Interviewer: The target is a cytidylate kinase-like family protein from Chloroflexota: MSAVTVSRQVSSHGDELAALVAQRLGWRLVSRELINQAAREAGVPEVALAEMDELGLLNIRPSARGWRAYRMQVERILHNLADEGNVVIVGRGGQVVLRTRPDVLHVRVVAPLEMRLSWLQQERGLSREAAVAHLEASCRTRARYIRRSYHVDVNDPALYHLVINTGLLSFEQAANLIIQALREIGGL

The starting minibinder is: DKDYEKKVAVFTAYLEDIGGNEKVKEIAKEAQKKSKKAFIEYLKELRRNGFNPKFIDALIRYFER

In silico complex, binder last:
Amino acid sequence: MSAVTVSRQVSSHGDELAALVAQRLGWRLVSRELINQAAREAGVPEVALAEMDELGLLNIRPSARGWRAYRMQVERILHNLADEGNVVIVGRGGQVVLRTRPDVLHVRVVAPLEMRLSWLQQERGLSREAAVAHLEASCRTRARYIRRSYHVDVNDPALYHLVINTGLLSFEQAANLIIQALREIGGL
Amino acid sequence: DKDYEKKVAVFTAYLEDIGGNEKVKEIAKEAQKKSKKAFIEYLKELRRNGFNPKFIDALIRYFER
């Protein structure tokens, strides 16, 4: 049983690439939103999710107990998905939590900053200044989540089997590379 | 208002990362449609109707800053 984890820069089209890979393999696609929904259904309060306020936006401070409960549920969900296999998992630190599982491929999707800004502006109807603000806030939040949870830098290339640049590769080329890498580690 | 537009973009980025429920996503869509004044009045109405007072108070403080 095998899986792929996908970590991605904001607006790199990494979610779209993950969906294409899942489609080609006939595998389940599990998004960050589905992982969070499952954690909430397991009894983690909505407040615990807001406790990840990386921006200080809501001034809602988590208890240490609430944060640990949320993280434990996310990790349990990630391990259960890997045990089921045949799944593409997007976000929530899968590249760290599942690092000891030899048949799980860890991929990071990146793209040049100016391309990501242009795509974000077009897709969200944002001015450049708002797109920069959005991108910086999301980057900070994602990096802080990984550093706080697992004490690593999400940008460290050593966390991944592959770093894929969707600004330089088509989705078809990128998906082919991911699927071939999965074969090479014995996941197909 | 450039400041308001930036705050809406940051709020949206935050929600995408934490995966807010459908009501919170609706609030973000209203922020994108409305002027700052109209959005703050919308938040005050949600507050008066008893929707999640701590969350709404935090949003009002953020957007009024």
């Amino acid at each position: 049983m095998s899986a792929v984890t996908v970590s991605r820069q904001v607006s790199s089209h990494g979610d779209e690439l993950a969906a294409l890979v899942a489609q080609r393999l006939g595998w389940r696609l599990v998004s960050r939103e589905l992982i969070n929904q499952a954690a909430r259904e397991a009894g983690v309060p909505e407040v615990a999710l807001a406790e990840m306020d990386e921006l200080g936006l809501l001034n809602i401070r988590p208890s240490a107990r609430g944060w640990r409960a949320y993280r434990m549920q996310v990790e349990r969900i990630l391990h259960n998905l890997a045990d089921e296999g045949n799944v593409v998992i997007v976000g929530r630190g899968g590249q760290v939590v599942l690092r000891t599982r030899p048949d799980v491929l860890h991929v990071r999707v990146v793209a040049p900053l100016e391309m990501r800004l242009s795509w974000l502006q077009q897709e969200r109807g944002l001015s450049r200044e708002a797109a920069v603000a959005h991108l910086e806030a999301s980057c900070r939040t994602r990096a802080r989540y990984i550093r706080r949870s697992y004490h690593v830098d999400v940008n460290d290339p050593a966390l991944y089997h592959l770093v894929i640049n969707t600004g330089l590769l088509s989705f078809e080329q990128a998906a082919n590379l991911i699927i071939q890498a999965l074969r090479e580690i014995g996941g197909l | 208002d450039k400041d308001y537009e930036k705050k809406v973009a940051v709020f949206t980025a935050y929600l995408e990362d934490i995966g807010g429920n459908e009501k919170v996503k609706e609030i973000a869509k209203e922020a994108q449609k409305k002027s700052k004044k109209a959005f703050i009045e919308y938040l005050k109405e949600l507050r008066r109707n008893g929707f999640n007072p701590k969350f709404i108070d935090a949003l009002i403080r953020y957007f009024e800053r």

Designer: All structures and binding outcomes here are computed predictions, not measurements.

Interviewer: What happens with p.Ala13His, p.Gly19Tyr and p.Tyr62Gly in the binder?

Designer: Ala13 rests against target His134 and Ser138, the backbone of loop residue Gly19 hydrogen-bonds to target Arg40, and Tyr62 touches target Leu57. This candidate comes out far behind the start in the prediction, with no reliable placement on the target. Crowding, a stiffer loop or lost packing could each contribute.

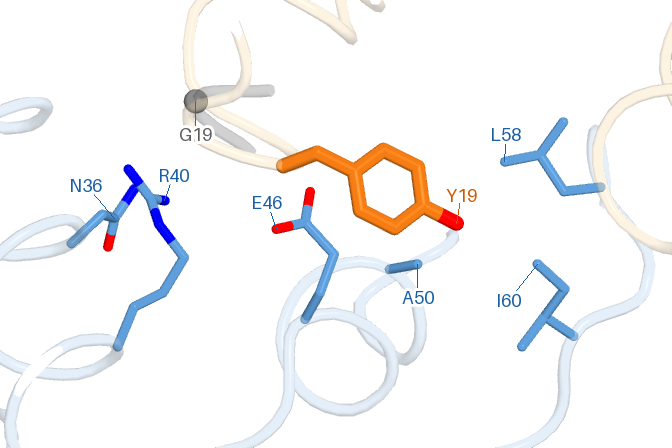
The change p.Gly19Tyr is overlaid on the earlier pose near target Asn36, Arg40 and Glu46, with the old side chain gray, the new one orange and target residues blue. Only one of the repeated predictions is pictured each time, with dashes for its possible hydrogen bonds; a bond that most other predictions lack is treated as absent in the text.

Interviewer: And p.Glu5Met with p.Ala58Ile?

Designer: Glu5 hydrogen-bonds to target Ser127 and touches Ala130, while binder Ala58 meets target Leu58. The pair falls far behind in the prediction, and the docking becomes uncertain. Methionine is a poor substitute for glutamate's hydrogen bonding, and isoleucine may be too bulky.

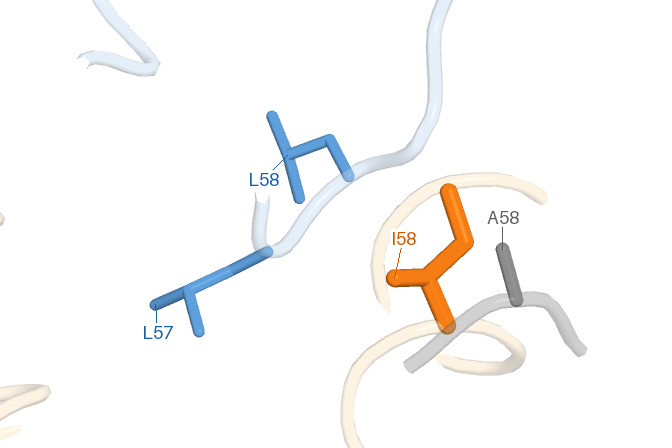
The change p.Ala58Ile is shown beside target Leu57 and Leu58.

Interviewer: How about p.Ala9Asn and p.Ala58Val?

Designer: Ala9 lies against target Ala130 and His134, hydrogen-bonding to the latter through its backbone, and Ala58 touches target Leu58. The prediction puts this candidate far behind, without a dependable binding position. Both changes enlarge small helix residues, perhaps holding the surfaces apart.

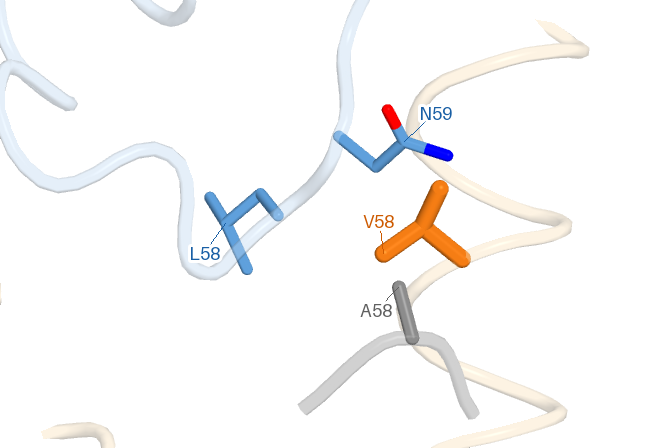
Target Leu58 and Asn59 are drawn with p.Ala58Val.

Interviewer: What do p.Ala9Gly and p.Glu16Val do together?

Designer: Ala9 has those same contacts. Glu16 forms a salt bridge with target Arg124, a hydrogen bond with His134 and a backbone hydrogen bond with Arg32. The result is far behind in the prediction, with no trustworthy complex. Valine cannot pair with arginine's charge, though glycine might also loosen the helix.

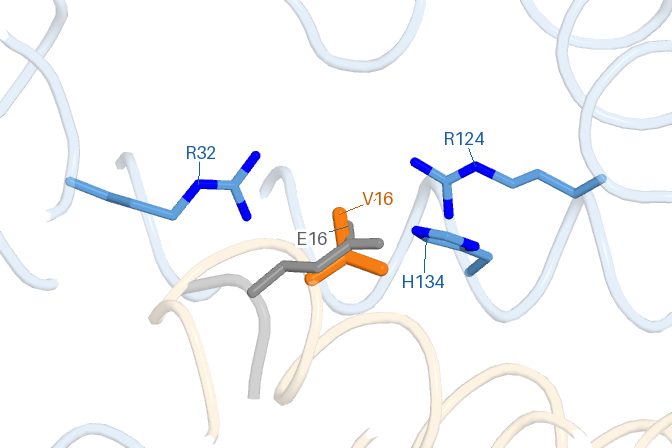
The change p.Glu16Val appears with target Arg32, Arg124 and His134.

Interviewer: Where do p.Ala13Leu, p.Asp17Leu and p.Tyr62Phe lead?

Designer: Ala13 sits on target His134 and Ser138, and Tyr62 on target Leu57. Asp17 hydrogen-bonds to target Ser138, touches Thr141 and pairs with Arg142. This candidate comes out far behind in the prediction and finds no convincing orientation. The leucines plausibly put greasy bulk into a polar patch and leave the arginine without its partner.

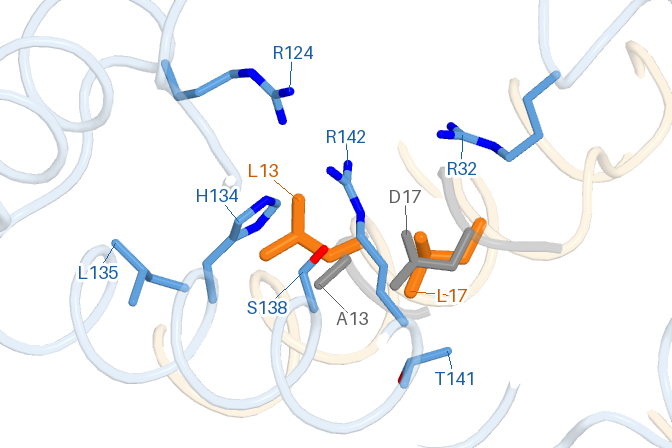
The changes p.Asp17Leu and p.Ala13Leu are overlaid on the earlier pose near target His134, Ser138 and Arg142.

Interviewer: What about p.Glu16Arg with p.Tyr62Leu?

Designer: Glu16 engages target Arg32, Arg124 and His134, and Tyr62 covers target Leu57. In the prediction, the pair lands far behind, its placement unresolved. A positive charge facing the target's arginines would likely be repelled, although losing the aromatic ring may matter too.

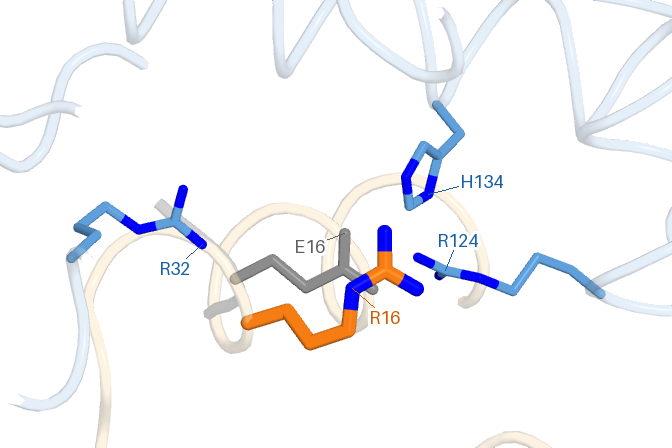
The change p.Glu16Arg is overlaid on the earlier pose beside target Arg32, Arg124 and His134.

Interviewer: How do p.Ala13Glu and p.Tyr14His fare?

Designer: Ala13 abuts target His134 and Ser138. Tyr14 packs against target Leu55 and Leu58 and hydrogen-bonds to the backbone of Ala50. They come out far behind in the prediction, with no credible docking. Position 13 may lack room for glutamate, and polar histidine may suit the leucines poorly.

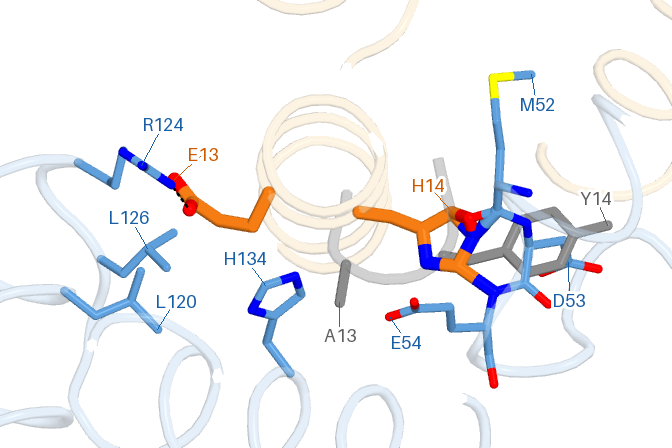
The changes p.Tyr14His and p.Ala13Glu are shown with target Met52, Asp53, Arg124 and His134.

Interviewer: And p.Ala9His plus p.Asn21Gln?

Designer: Ala9 faces target Ala130 and His134, whereas loop residue Asn21 has no lasting contact. The prediction leaves this candidate far behind and cannot place it reliably. A ring crowding position 9 is my main suspect, but an effect on the loop remains possible.

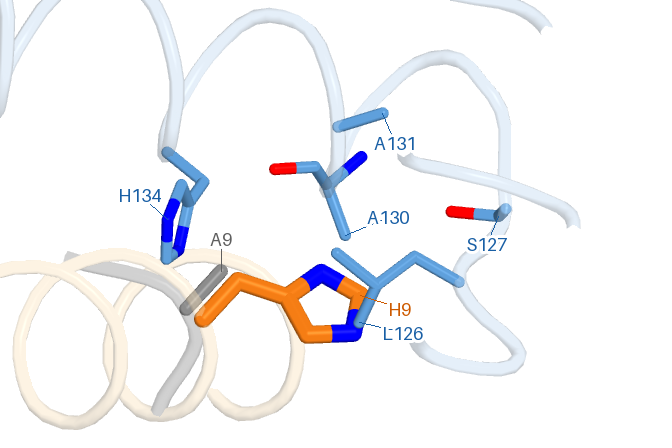
The change p.Ala9His is overlaid on the earlier pose near target Ala130, Ala131 and His134.

Interviewer: What comes of p.Glu5Arg and p.Glu16Ala?

Designer: Glu5 hydrogen-bonds to target Ser127, and Glu16 to target His134 while pairing with Arg124. The candidate ends up far behind in the prediction, lacking a well-defined complex. Losing these acidic side chains probably removes polar anchors from the first helix. The start remains the working design.

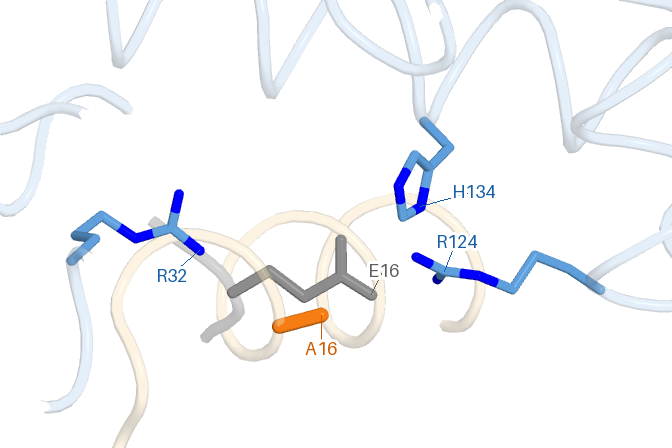
The change p.Glu16Ala is overlaid on the earlier pose with target Arg32, Arg124 and His134.

Interviewer: What about combining p.Ala9Gly, p.Phe11Leu and p.Tyr62Phe?

Designer: Ala9 contacts target Ala130 and His134, Phe11 only grazes target Leu57, and Tyr62 packs against that leucine. This candidate comes out ahead in the prediction, and all three changes enter the working design.

Gly9 just brushes the target, Leu11 makes no persistent contact, and Phe62 still meets Leu57. Thr12 and the Ala13 backbone gain hydrogen bonds to target His134, and Asp17 gains a salt bridge to target Arg32, while Glu5 and Val10 lose some contacts. Trimming side chains may let the helix settle differently, though no single change can take the credit. Since Gly9 and Phe62 are tolerated here, their earlier setbacks more likely arose from the accompanying changes.

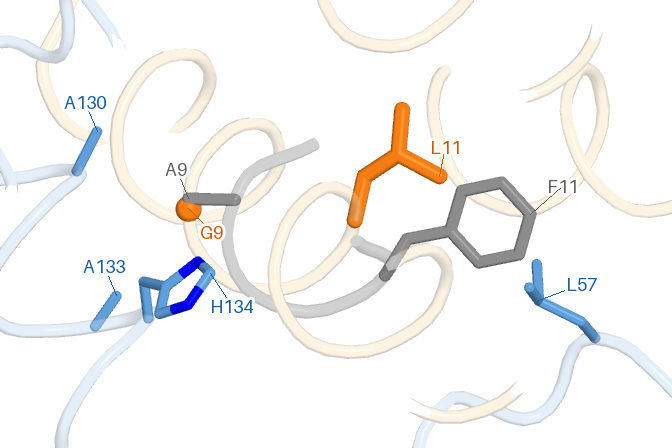
The changes p.Ala9Gly and p.Phe11Leu appear with target Leu57, Ala130, Ala133 and His134.

Interviewer: How does that design respond to p.Tyr14Phe and p.Asp17Glu?

Designer: Tyr14 now lies against target Met52, Leu55 and Leu57. Asp17 touches Met52 and meets target Arg32 through a salt bridge and a backbone hydrogen bond. The prediction puts the pair ahead, so both are carried forward.

Phe14 packs against target Met52, Asp53, Leu57 and Leu58, and Glu17 forms salt bridges with both Arg32 and Arg142. The longer acid may reach between the arginines more easily, and a ring without a hydroxyl may suit the largely hydrophobic patch.

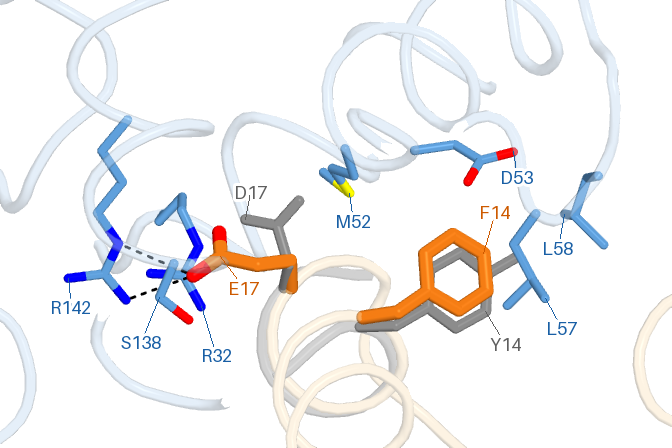
The changes p.Asp17Glu and p.Tyr14Phe are shown with target Arg32, Met52, Leu57, Leu58 and Arg142.

Interviewer: And p.Val8Trp with p.Thr12Asn?

Designer: Val8 skims target Leu126, and Thr12 hydrogen-bonds to target His134. This candidate comes out far behind the working design in the prediction. Yet Trp8 packs against Leu126, and Asn12 keeps the hydrogen bond and adds packing. Binder Gln32 trades its Leu126 contact for a hydrogen bond to the backbone of target Gly125. These contacts don't explain so large a drop.

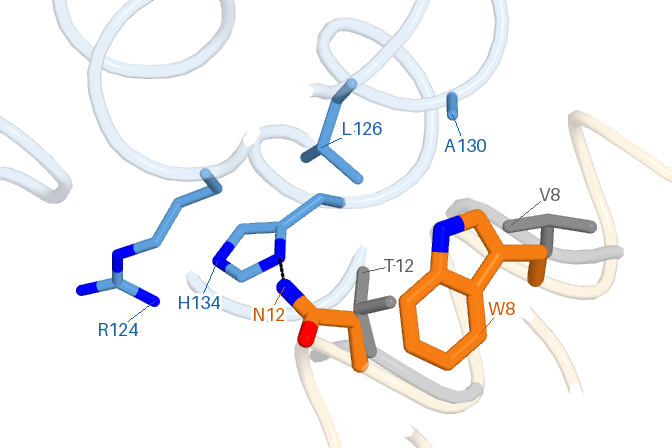
The changes p.Thr12Asn and p.Val8Trp are drawn near target Leu126, Ala130 and His134.

Interviewer: What happens with p.Gln32Ala and p.Ala58Gly?

Designer: Gln32, in the binder's second helix, leans on target Leu126. Ala58, in its fourth, touched target Leu58 in the starting design. Together the changes come out ahead in the prediction and join the working design.

Ala32 only brushes target Arg124, Gly125 and Leu126, and Gly58 grazes Leu57. Val8 gains packing on target Ala130, and Phe62 shifts from target Leu57 to Leu55. Less bulk at these edges may let the neighbors seat better.

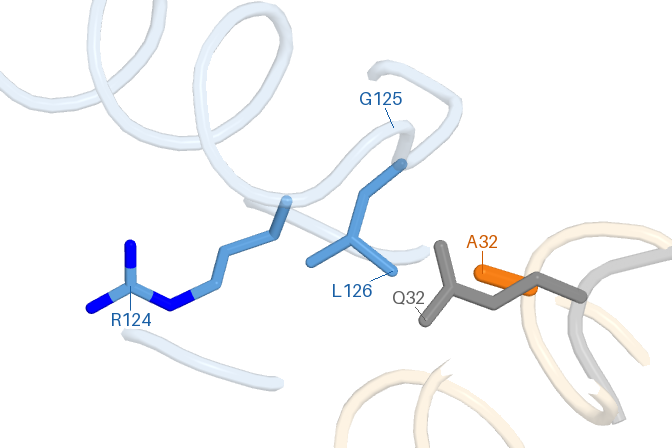
The change p.Gln32Ala is shown beside target Arg124, Gly125 and Leu126.

Interviewer: What about p.Lys6Arg and p.Ile18Leu?

Designer: Lys6 lightly touches target Ala133, and Ile18 packs against target Leu49 and Met52. The candidate comes out about level in the prediction, so neither change is kept. Arg6 packs on target Glu129 and Ala133 and forms a salt bridge with the glutamate, while Leu18 retains only Leu49. Ala13 also gains contact with target Ala137, and Glu16 a salt bridge with Arg142. The gains may be minor, or offset by the lost packing.

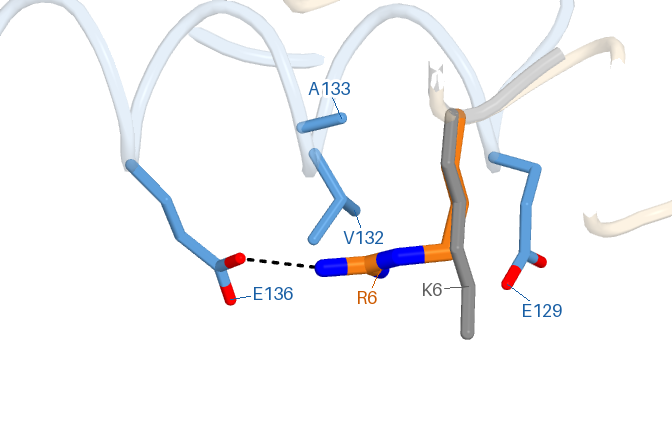
The change p.Lys6Arg appears with target Glu129, Ala133 and Glu136.

Interviewer: How do p.Gly9Thr, p.Glu16Gln and p.Ala32Val compare?

Designer: Gly9 skims target Ala130, Ala133 and His134, and Ala32 skims the target around Gly125. Glu16 still engages target Arg32, Arg124 and His134. The prediction places this candidate far behind, with no reliable docking. Glutamine keeps glutamate's shape but drops its charge, and the other changes add branched bulk, so either could be responsible.

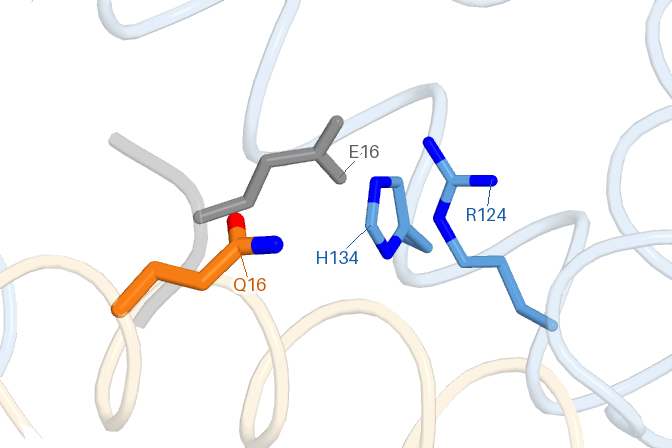
The change p.Glu16Gln is overlaid on the earlier pose near target Arg124 and His134.

Interviewer: And p.Gly9Tyr, p.Thr12Val and p.Phe14Met?

Designer: Gly9 lies near target Ala130, Thr12 hydrogen-bonds to target His134, and Phe14 nestles among target Met52, Asp53, Leu55, Leu57 and Leu58. This candidate comes out far behind in the prediction, its position on the target uncertain. Tyrosine may not fit, valine lacks threonine's hydroxyl, and methionine gives up the flat ring.

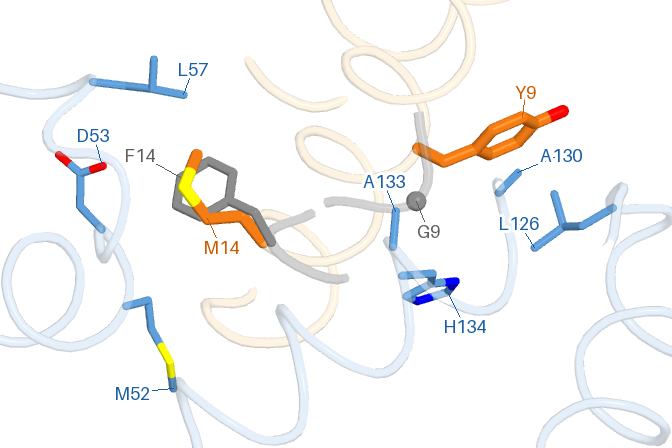
The changes p.Phe14Met and p.Gly9Tyr are shown with target Met52, Leu57, Ala130 and His134.

Interviewer: Which design is best overall?

Designer: The working design carrying p.Ala9Gly, p.Phe11Leu, p.Tyr14Phe, p.Asp17Glu, p.Gln32Ala, p.Ala58Gly and p.Tyr62Phe comes out far ahead of the start in the prediction, with a confidently modelled interface. Its sequence is: DKDYEKKVGVLTAFLEEIGGNEKVKEIAKEAAKKSKKAFIEYLKELRRNGFNPKFIDGLIRFFER

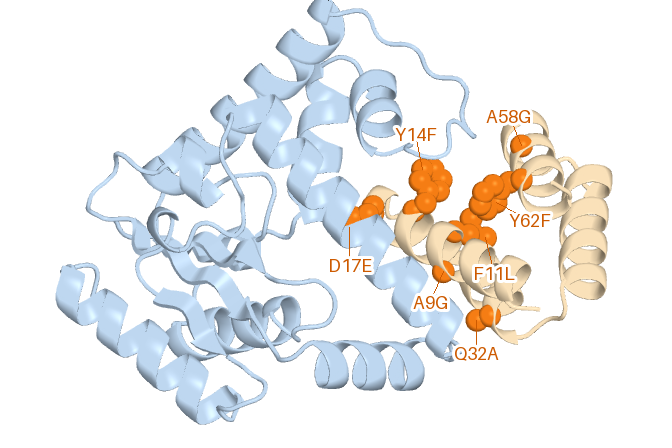
The whole final complex shows the target in pale blue, the binder in pale orange and side chains that differ from the start as orange spheres.

Interviewer: What does this target want from a binder?

Designer: The predictions favor a first helix that supplies both acids and hydrophobic packing. Binder Glu16 and Glu17 pair with target Arg124, Arg32 and Arg142, while Thr12 and Glu5 hydrogen-bond to target His134 and Ser127. Binder Phe14 and Ile18, helped by Val10, Phe55, Leu59 and Phe62, cover the target's hydrophobic stretch from Leu49 to Leu58.

They also favor glycine or alanine at binder positions 9, 13, 32 and 58. Avoid bulk there, loss of the negative charge at 16 or 17, and loss of the phenyl ring at 14. Because the changes came in groups, these preferences are inferences, and extra contacts alone do not guarantee better predicted binding.